# Mutating a nanobody against LAMTOR5

The target was LAMTOR5, a subunit of the Ragulator complex involved in amino acid signalling to mTORC1.

Target sequence: MEATLEQHLEDTMKNPSIVGVLCTDSQGLNLGCRGTLSDEHAGVISVLAQQAAKLTSDPTDIPVVCLESDNGNIMIQKHDGITVAVHKMA

Starting nanobody (VHH): QVQLVESGGGSVQAGGSLRLSCAASGYTDSIYVIAWFRQAPGKGDERVAVINTRNGNTNYADSVKGRFTISQDNAKNTVYLQMNSLKPEDTALYYCASESEDDDGYSTINWGQGTQVTVSS

Computed backbone of the complex, before any changes:
Amino acid sequence: MEATLEQHLEDTMKNPSIVGVLCTDSQGLNLGCRGTLSDEHAGVISVLAQQAAKLTSDPTDIPVVCLESDNGNIMIQKHDGITVAVHKMA
Amino acid sequence: QVQLVESGGGSVQAGGSLRLSCAASGYTDSIYVIAWFRQAPGKGDERVAVINTRNGNTNYADSVKGRFTISQDNAKNTVYLQMNSLKPEDTALYYCASESEDDDGYSTINWGQGTQVTVSS
């Protein structure tokens, strides 16, 4: 599992437009990160995903949070207790 | 389809400089991102610099900030990596990659074959 996660992070970062990636658990613990996303972002990203899930009435309808700014897009989604954030450059 | 050819590699003493070129050919109008990666023996790949070729935004790995500069010449479909203050740990195969988006919204990644940079102490 851990070796598979680290490999997935490395594979994700081989996409030229992706400049950061982070995975966190439901408690905000950083499970792994690369690039522009670091340990200090894990808690906030986890909370954003958790709060976004409250906007739907169907617990199987998991929203994607997209944060667009001058620094690009951060896309966040919670799935099975794991939250993944991807930062694509602008 | 897009093809990438790197050039400019070679041997240099520590503290020296090199400029790498990544020349793109083929369907280059669809390219919106070009990045430089490097692979040192026994290590994984590291993305060292990236440029959005449409707006000029750049990003650098911490290991090269202040020493490397990525730039582009759209008239020549070429992206450059200016490498200054080179260190022996910069020794690696340097290669570029592009990300393209076609008219149907599909994204593709193209890789070059690389150019060797060797920095001796």
């Amino acid at each position: 599992m851990e070796a598979t996660l680290e490999q997935h992070l490395e594979d994700t970062m081989k996409n030229p437009s992706i400049v950061g990636v982070l995975c966190t658990d439901s408690q905000g613990l950083n499970l792994g990160c690369r690039g522009t996303l670091s340990d200090e972002h894990a808690g906030v990203i986890s909370v954003l995903a958790q709060q976004a899930a409250k906007l739907t009435s169907d617990p199987t309808d998991i929203p994607v949070v997209c944060l667009e700014s001058d620094n690009g897009n951060i896309m966040i989604q919670k799935h099975d207790g794991i939250t993944v954030a991807v930062h694509k450059m602008a | 389809q897009v093809q990438l050819v790197e050039s400019g590699g070679g041997s240099v003493q520590a503290g020296g400089s090199l400029r790498l070129s990544c020349a793109a050919s083929g369907y280059t109008d669809s390219i919106y991102v070009i990045a430089w990666f490097r692979q040192a023996p026994g290590k994984g790949d590291e993305r060292v610099a990236v440029i959005n070729t449409r707006n000029g935004n750049t990003n650098y790995a911490d290991s090269v900030k202040g020493r490397f500069t990525i730039s582009q010449d759209n008239a020549k479909n070429t992206v450059y990596l200016q490498m200054n203050s080179l260190k022996p740990e910069d020794t690696a195969l340097y290669y570029c990659a592009s990300e393209s988006e076609d008219d149907d919204g599909y994204s593709t990644i193209n890789w070059g074959q690389g150019t060797q940079v060797t920095v001796s102490s």

The target site comprised helical E10, M13 and K14, the N15 to I18 loop, strand residues V19 and K88, loop residues G35 and T36, and the terminal M89 and A90. Numbering is sequential along each chain and follows no antibody scheme. All structures were predicted, and all binding outcomes were computed from them rather than measured.

## 1. Y32->F + V33->P

Y32->F + V33->P in CDR1 gave a poorer predicted binder than the starting design, which remained the running best. Binder V33 had rested against target P16 and S17, while Y32 only grazed target S17 and K88. The mutant could not be placed reliably. Proline may have strained the backbone, but the two mutations were not tested separately.

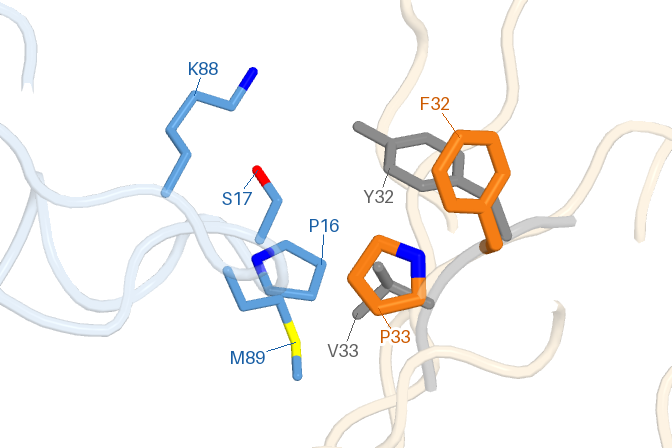
Y32->F + V33->P near target P16, S17, K88 and M89, with old side chains gray, new ones orange and target residues blue. Throughout, dashed lines are the polar contacts of just the one model drawn; the description keeps to bonds found in a majority of the models.

## 2. N52->R

With N52->R in CDR2, predicted affinity decreased sharply. Binder N52 had hydrogen-bonded to the backbone of target A90, and no dependable binding geometry emerged with arginine. The longer side chain may not have fitted where the short amide reached the backbone.

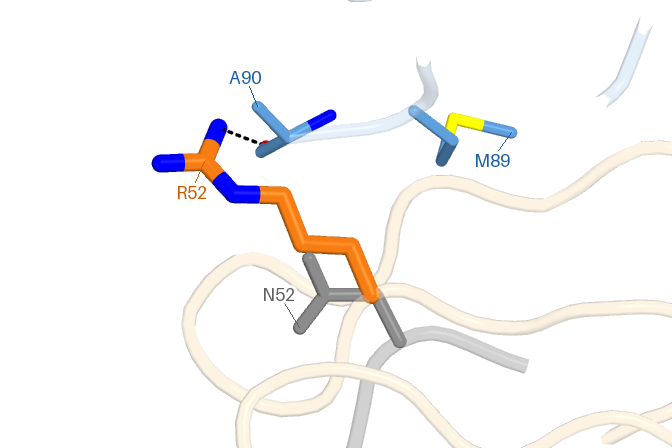
N52->R beside target M89 and A90.

## 3. V33->I

V33->I left predicted affinity about the same and was not kept. Isoleucine lay against target P16 and S17 just as valine had, so its extra carbon was apparently tolerated without finding a new partner.

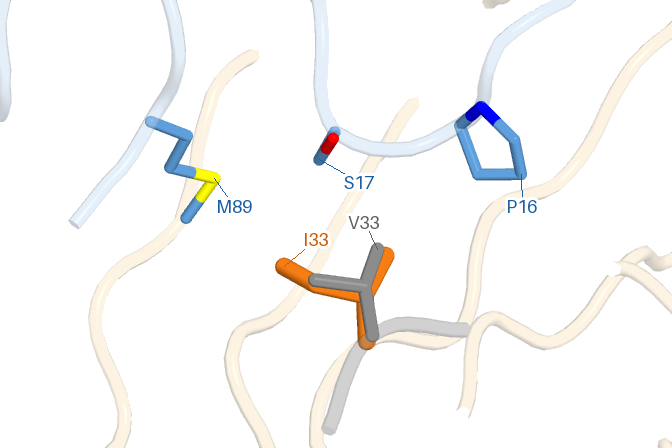
V33->I with target P16, S17 and M89.

## 4. Y32->L + V33->Q

Y32->L + V33->Q was predicted to destabilize the complex greatly. The model was too uncertain to assign new contacts. Flexible, polar glutamine may have been a poor substitute for valine against the ring of target P16, although the mutation at binder position 32 could also have contributed.

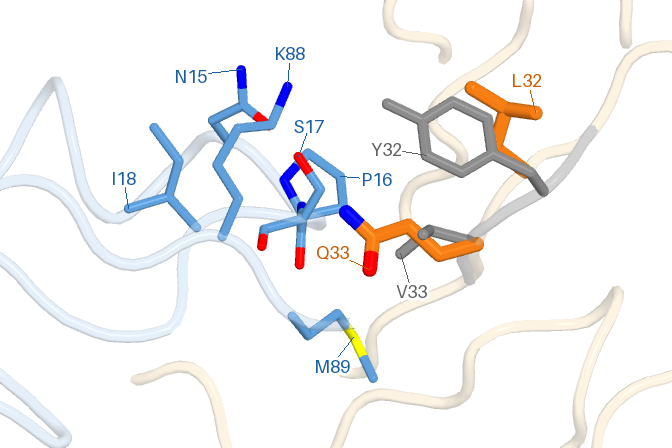
Y32->L + V33->Q laid onto the earlier design's pose, near target N15 to I18, K88 and M89.

## 5. E99->M

E99->M in CDR3 produced a far poorer predicted binder. Binder E99 had touched target P16 and hydrogen-bonded to both the backbone and side chain of S17. Methionine cannot reproduce that carboxylate chemistry, which may explain why the mutant had no convincing placement.

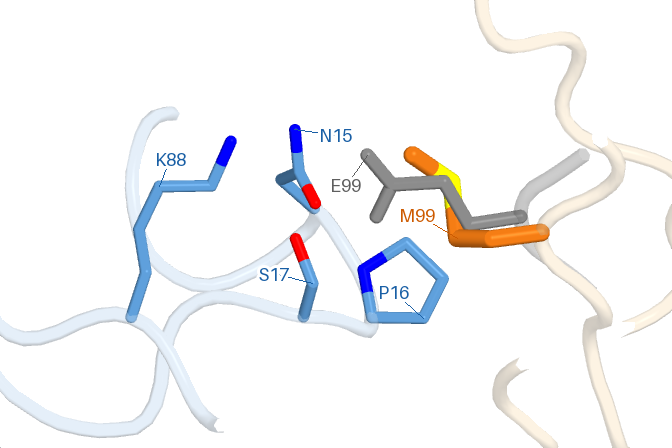
E99->M near target N15, P16, S17 and K88.

## 6. V33->Y

V33->Y was expected to enhance affinity, and this design became the running best. Where valine had contacted target P16 and S17, tyrosine lay along S17, K88 and M89 and hydrogen-bonded to the M89 backbone. Its long, hydroxyl-tipped ring appeared suited to bridging the target's loop and C-terminus.

Elsewhere, binder V50 gained contact with target P16 and binder E99 formed a salt bridge with target K88, while binder N55 lost its hydrogen bond to the target A90 backbone.

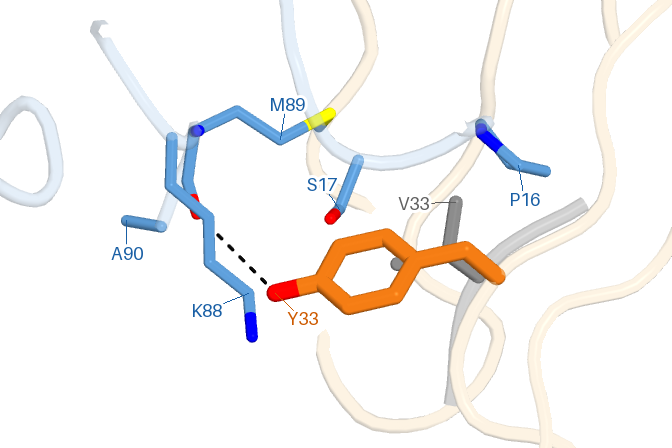
V33->Y among target P16, S17, K88, M89 and A90.

## 7. A35->N

Adding A35->N in CDR1 to the Y33 design was expected to reduce affinity substantially. The alanine methyl had sat against target P16, and the asparagine variant could not be positioned with confidence. The space probably had little room for a larger, polar group.

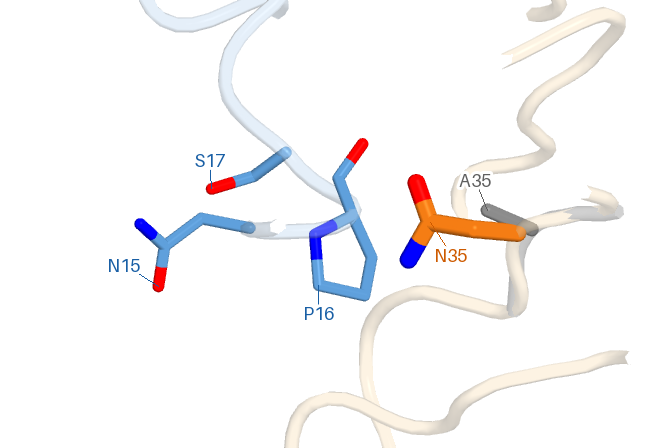
A35->N overlaid on the earlier design's pose, with target N15, P16 and S17.

## 8. Y32->I + Y106->K

Y32->I + Y106->K, in CDR1 and CDR3, gave a better predicted binder, and both mutations joined Y33 in the running best. Neither position made steady contact with the target before or after. Binder R47 lost a hydrogen bond to the backbone of target I18. The contacts did not explain the gain, and neither mutation could be credited alone.

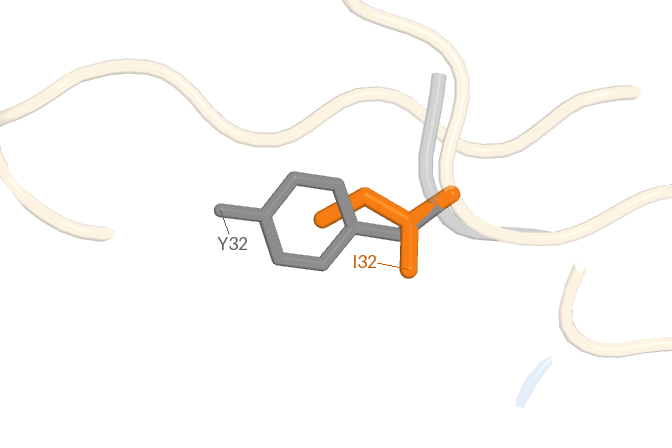
Y32->I, with no target residue close enough to be drawn.

## 9. I109->V

Predicted affinity was essentially unchanged by I109->V in CDR3, so isoleucine stayed. Valine kept the contact with target P16 but gave up the one with N15, suggesting that the latter contributed little.

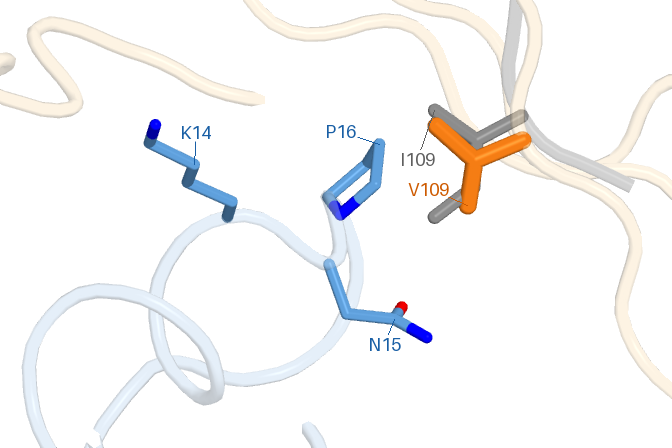
I109->V next to target K14, N15 and P16.

## 10. Y33->V + T108->F

With Y33->V + T108->F, predicted affinity decreased steeply. Valine returned to target P16 and S17, giving up tyrosine's contacts with K88 and M89, including the backbone hydrogen bond. Binder position 108 had no stable target contact in either form.

Binder E99 also lost its bond to the target S17 backbone. Gains elsewhere did not compensate: binder R47 and N55 bonded to the backbones of target I18 and A90, respectively, and binder N52 leaned on A90. Design 6 made the loss of tyrosine a likely cause, though T108->F may have added to it.

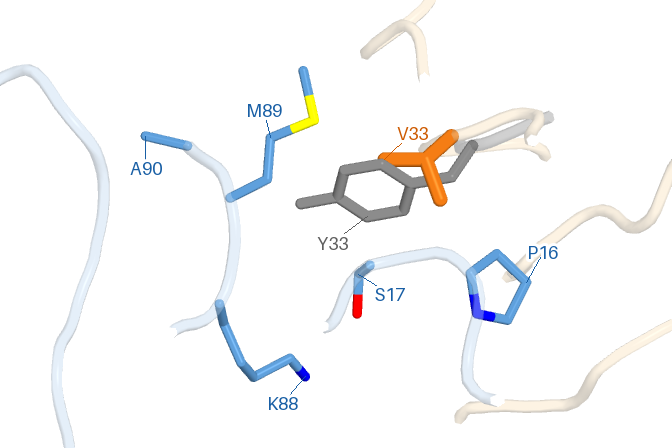
Y33->V with target P16, S17, K88, M89 and A90.

## 11. E99->S + I109->D

E99->S + I109->D yielded a much poorer predicted binder than the running best. Serine still touched target P16 but made none of glutamate's hydrogen bonds to S17. Aspartate only skimmed target N15 and P16, which isoleucine had covered. Either the lost bonds or a charge in place of nonpolar contact could have been responsible, or both.

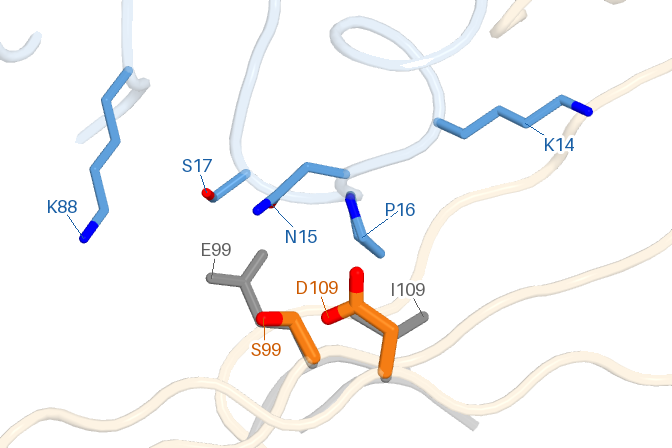
E99->S + I109->D near target K14 to S17 and K88.

## 12. V50->N

V50->N in CDR2 was predicted to stabilize the complex greatly and was carried into the running best. Valine had rested against target P16 and M89. Asparagine kept the M89 contact, reached V19 and hydrogen-bonded to the P16 backbone. Binder Y33 also gained contact with target P16, and binder R47 with target M13.

A proline in a chain has no backbone NH, but its carbonyl can accept a hydrogen bond. The amide probably supplied a donor that valine lacked, while remaining compact enough to fit.

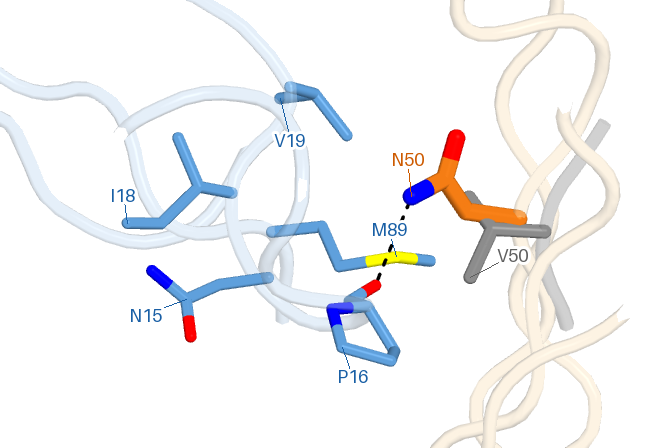
V50->N among target N15, P16, I18, V19 and M89.

## 13. Y33->K

Y33->K, made on the N50 design, was expected to reduce affinity severely. Tyrosine had spanned target P16, S17 and M89 and bonded to the M89 backbone, whereas lysine gave no trustworthy arrangement of the complex. A flexible, charged chain apparently could not replace the flat ring.

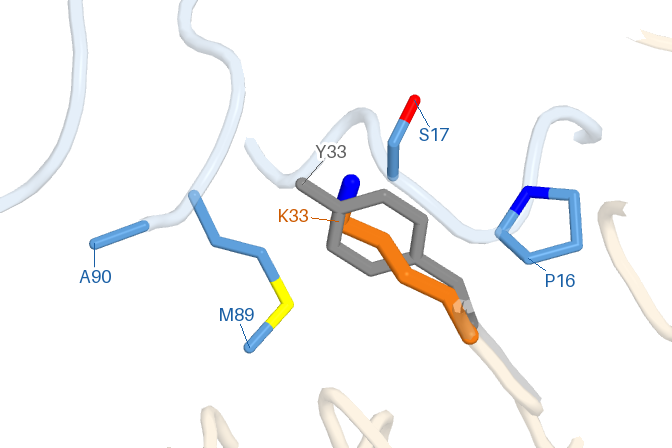
Y33->K laid onto the earlier design's pose, beside target P16, S17, M89 and A90.

## 14. N59->S

N59->S in CDR2 gave a comparable predicted binder and was not retained. Both side chains touched target V19, so this contact did not seem to need the amide.

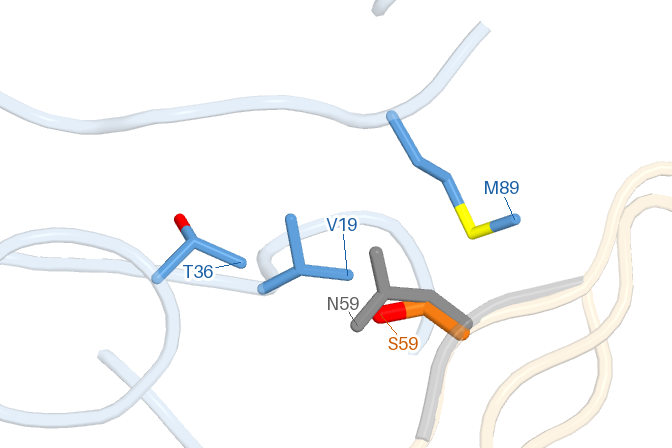
N59->S near target V19, T36 and M89.

## 15. N57->V

N57->V in CDR2 had little effect on predicted affinity, and the running best stood. The hydrogen bond to the target A90 backbone gave way to nonpolar contact with M89 and A90, possibly an even trade.

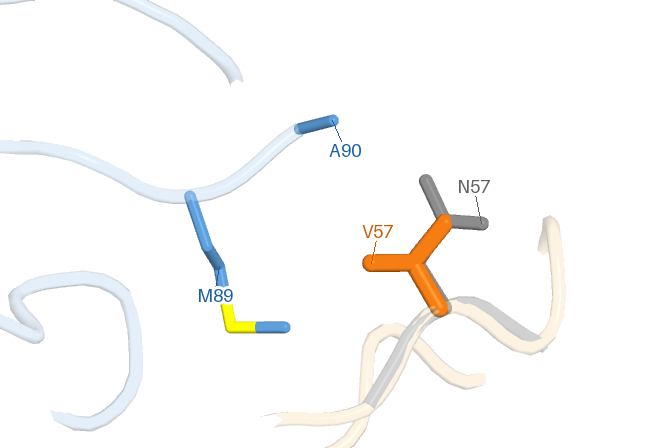
N57->V beside target M89 and A90.

## 16. N57->R

N57->R left the predicted stability of the complex about level and was not adopted. Arginine exchanged the bond to the target A90 backbone for one to the backbone of target D70, while lying against A90. Position 57 seemed to have room for quite different side chains.

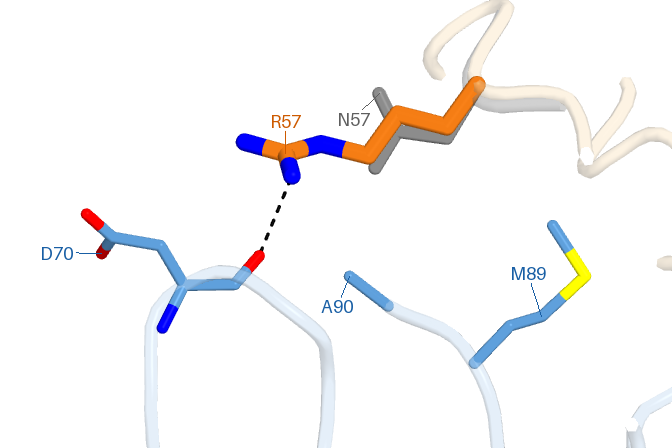
N57->R with target D70, M89 and A90.

## The final design and what the predictions favored

Design 12 was the best overall and a far better predicted binder than the start. It carried Y32->I + V33->Y + V50->N + Y106->K, and its interface was modelled with confidence.

Final sequence: QVQLVESGGGSVQAGGSLRLSCAASGYTDSIIYIAWFRQAPGKGDERVANINTRNGNTNYADSVKGRFTISQDNAKNTVYLQMNSLKPEDTALYYCASESEDDDGKSTINWGQGTQVTVSS

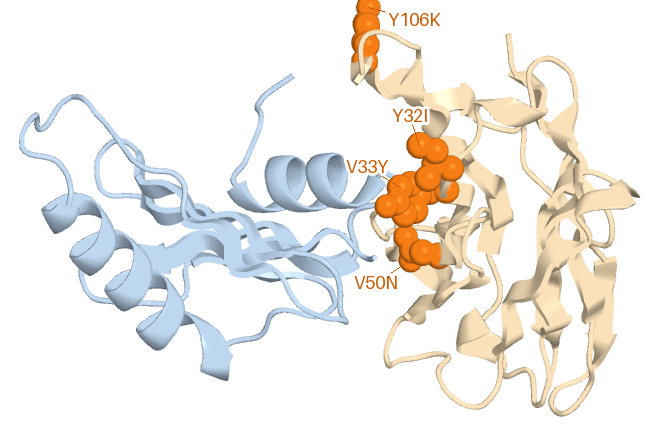
The whole final complex, with the target pale blue, the binder pale orange and side chains that differ from the start as orange spheres.

The predictions favored a binder that surrounded target P16 and offered hydrogen bonds to the backbone of that loop and of the C-terminus. Tyrosine at binder position 33 bridged the two, asparagine at 50 bonded to target P16, glutamate at 99 to S17, and asparagine at 52 to A90. A small alanine at binder position 35 and isoleucine or valine at 109 completed the enclosure of the proline.

Binder framework residues F37, D45, R47 and W111 together covered target M13, K14 and V19, with a salt bridge from D45 to K14, but none was mutated. Binder positions 57 and 59 tolerated the replacements tried, while I32 + K106 was favored as a pair for reasons the contacts did not reveal.

The predictions argued against lysine at binder position 33, asparagine at 35, arginine at 52 and removal of the carboxylate at 99. Proline or glutamine at 33, phenylalanine at 108 and aspartate at 109 also appeared in poorer predicted binders, though only alongside other mutations.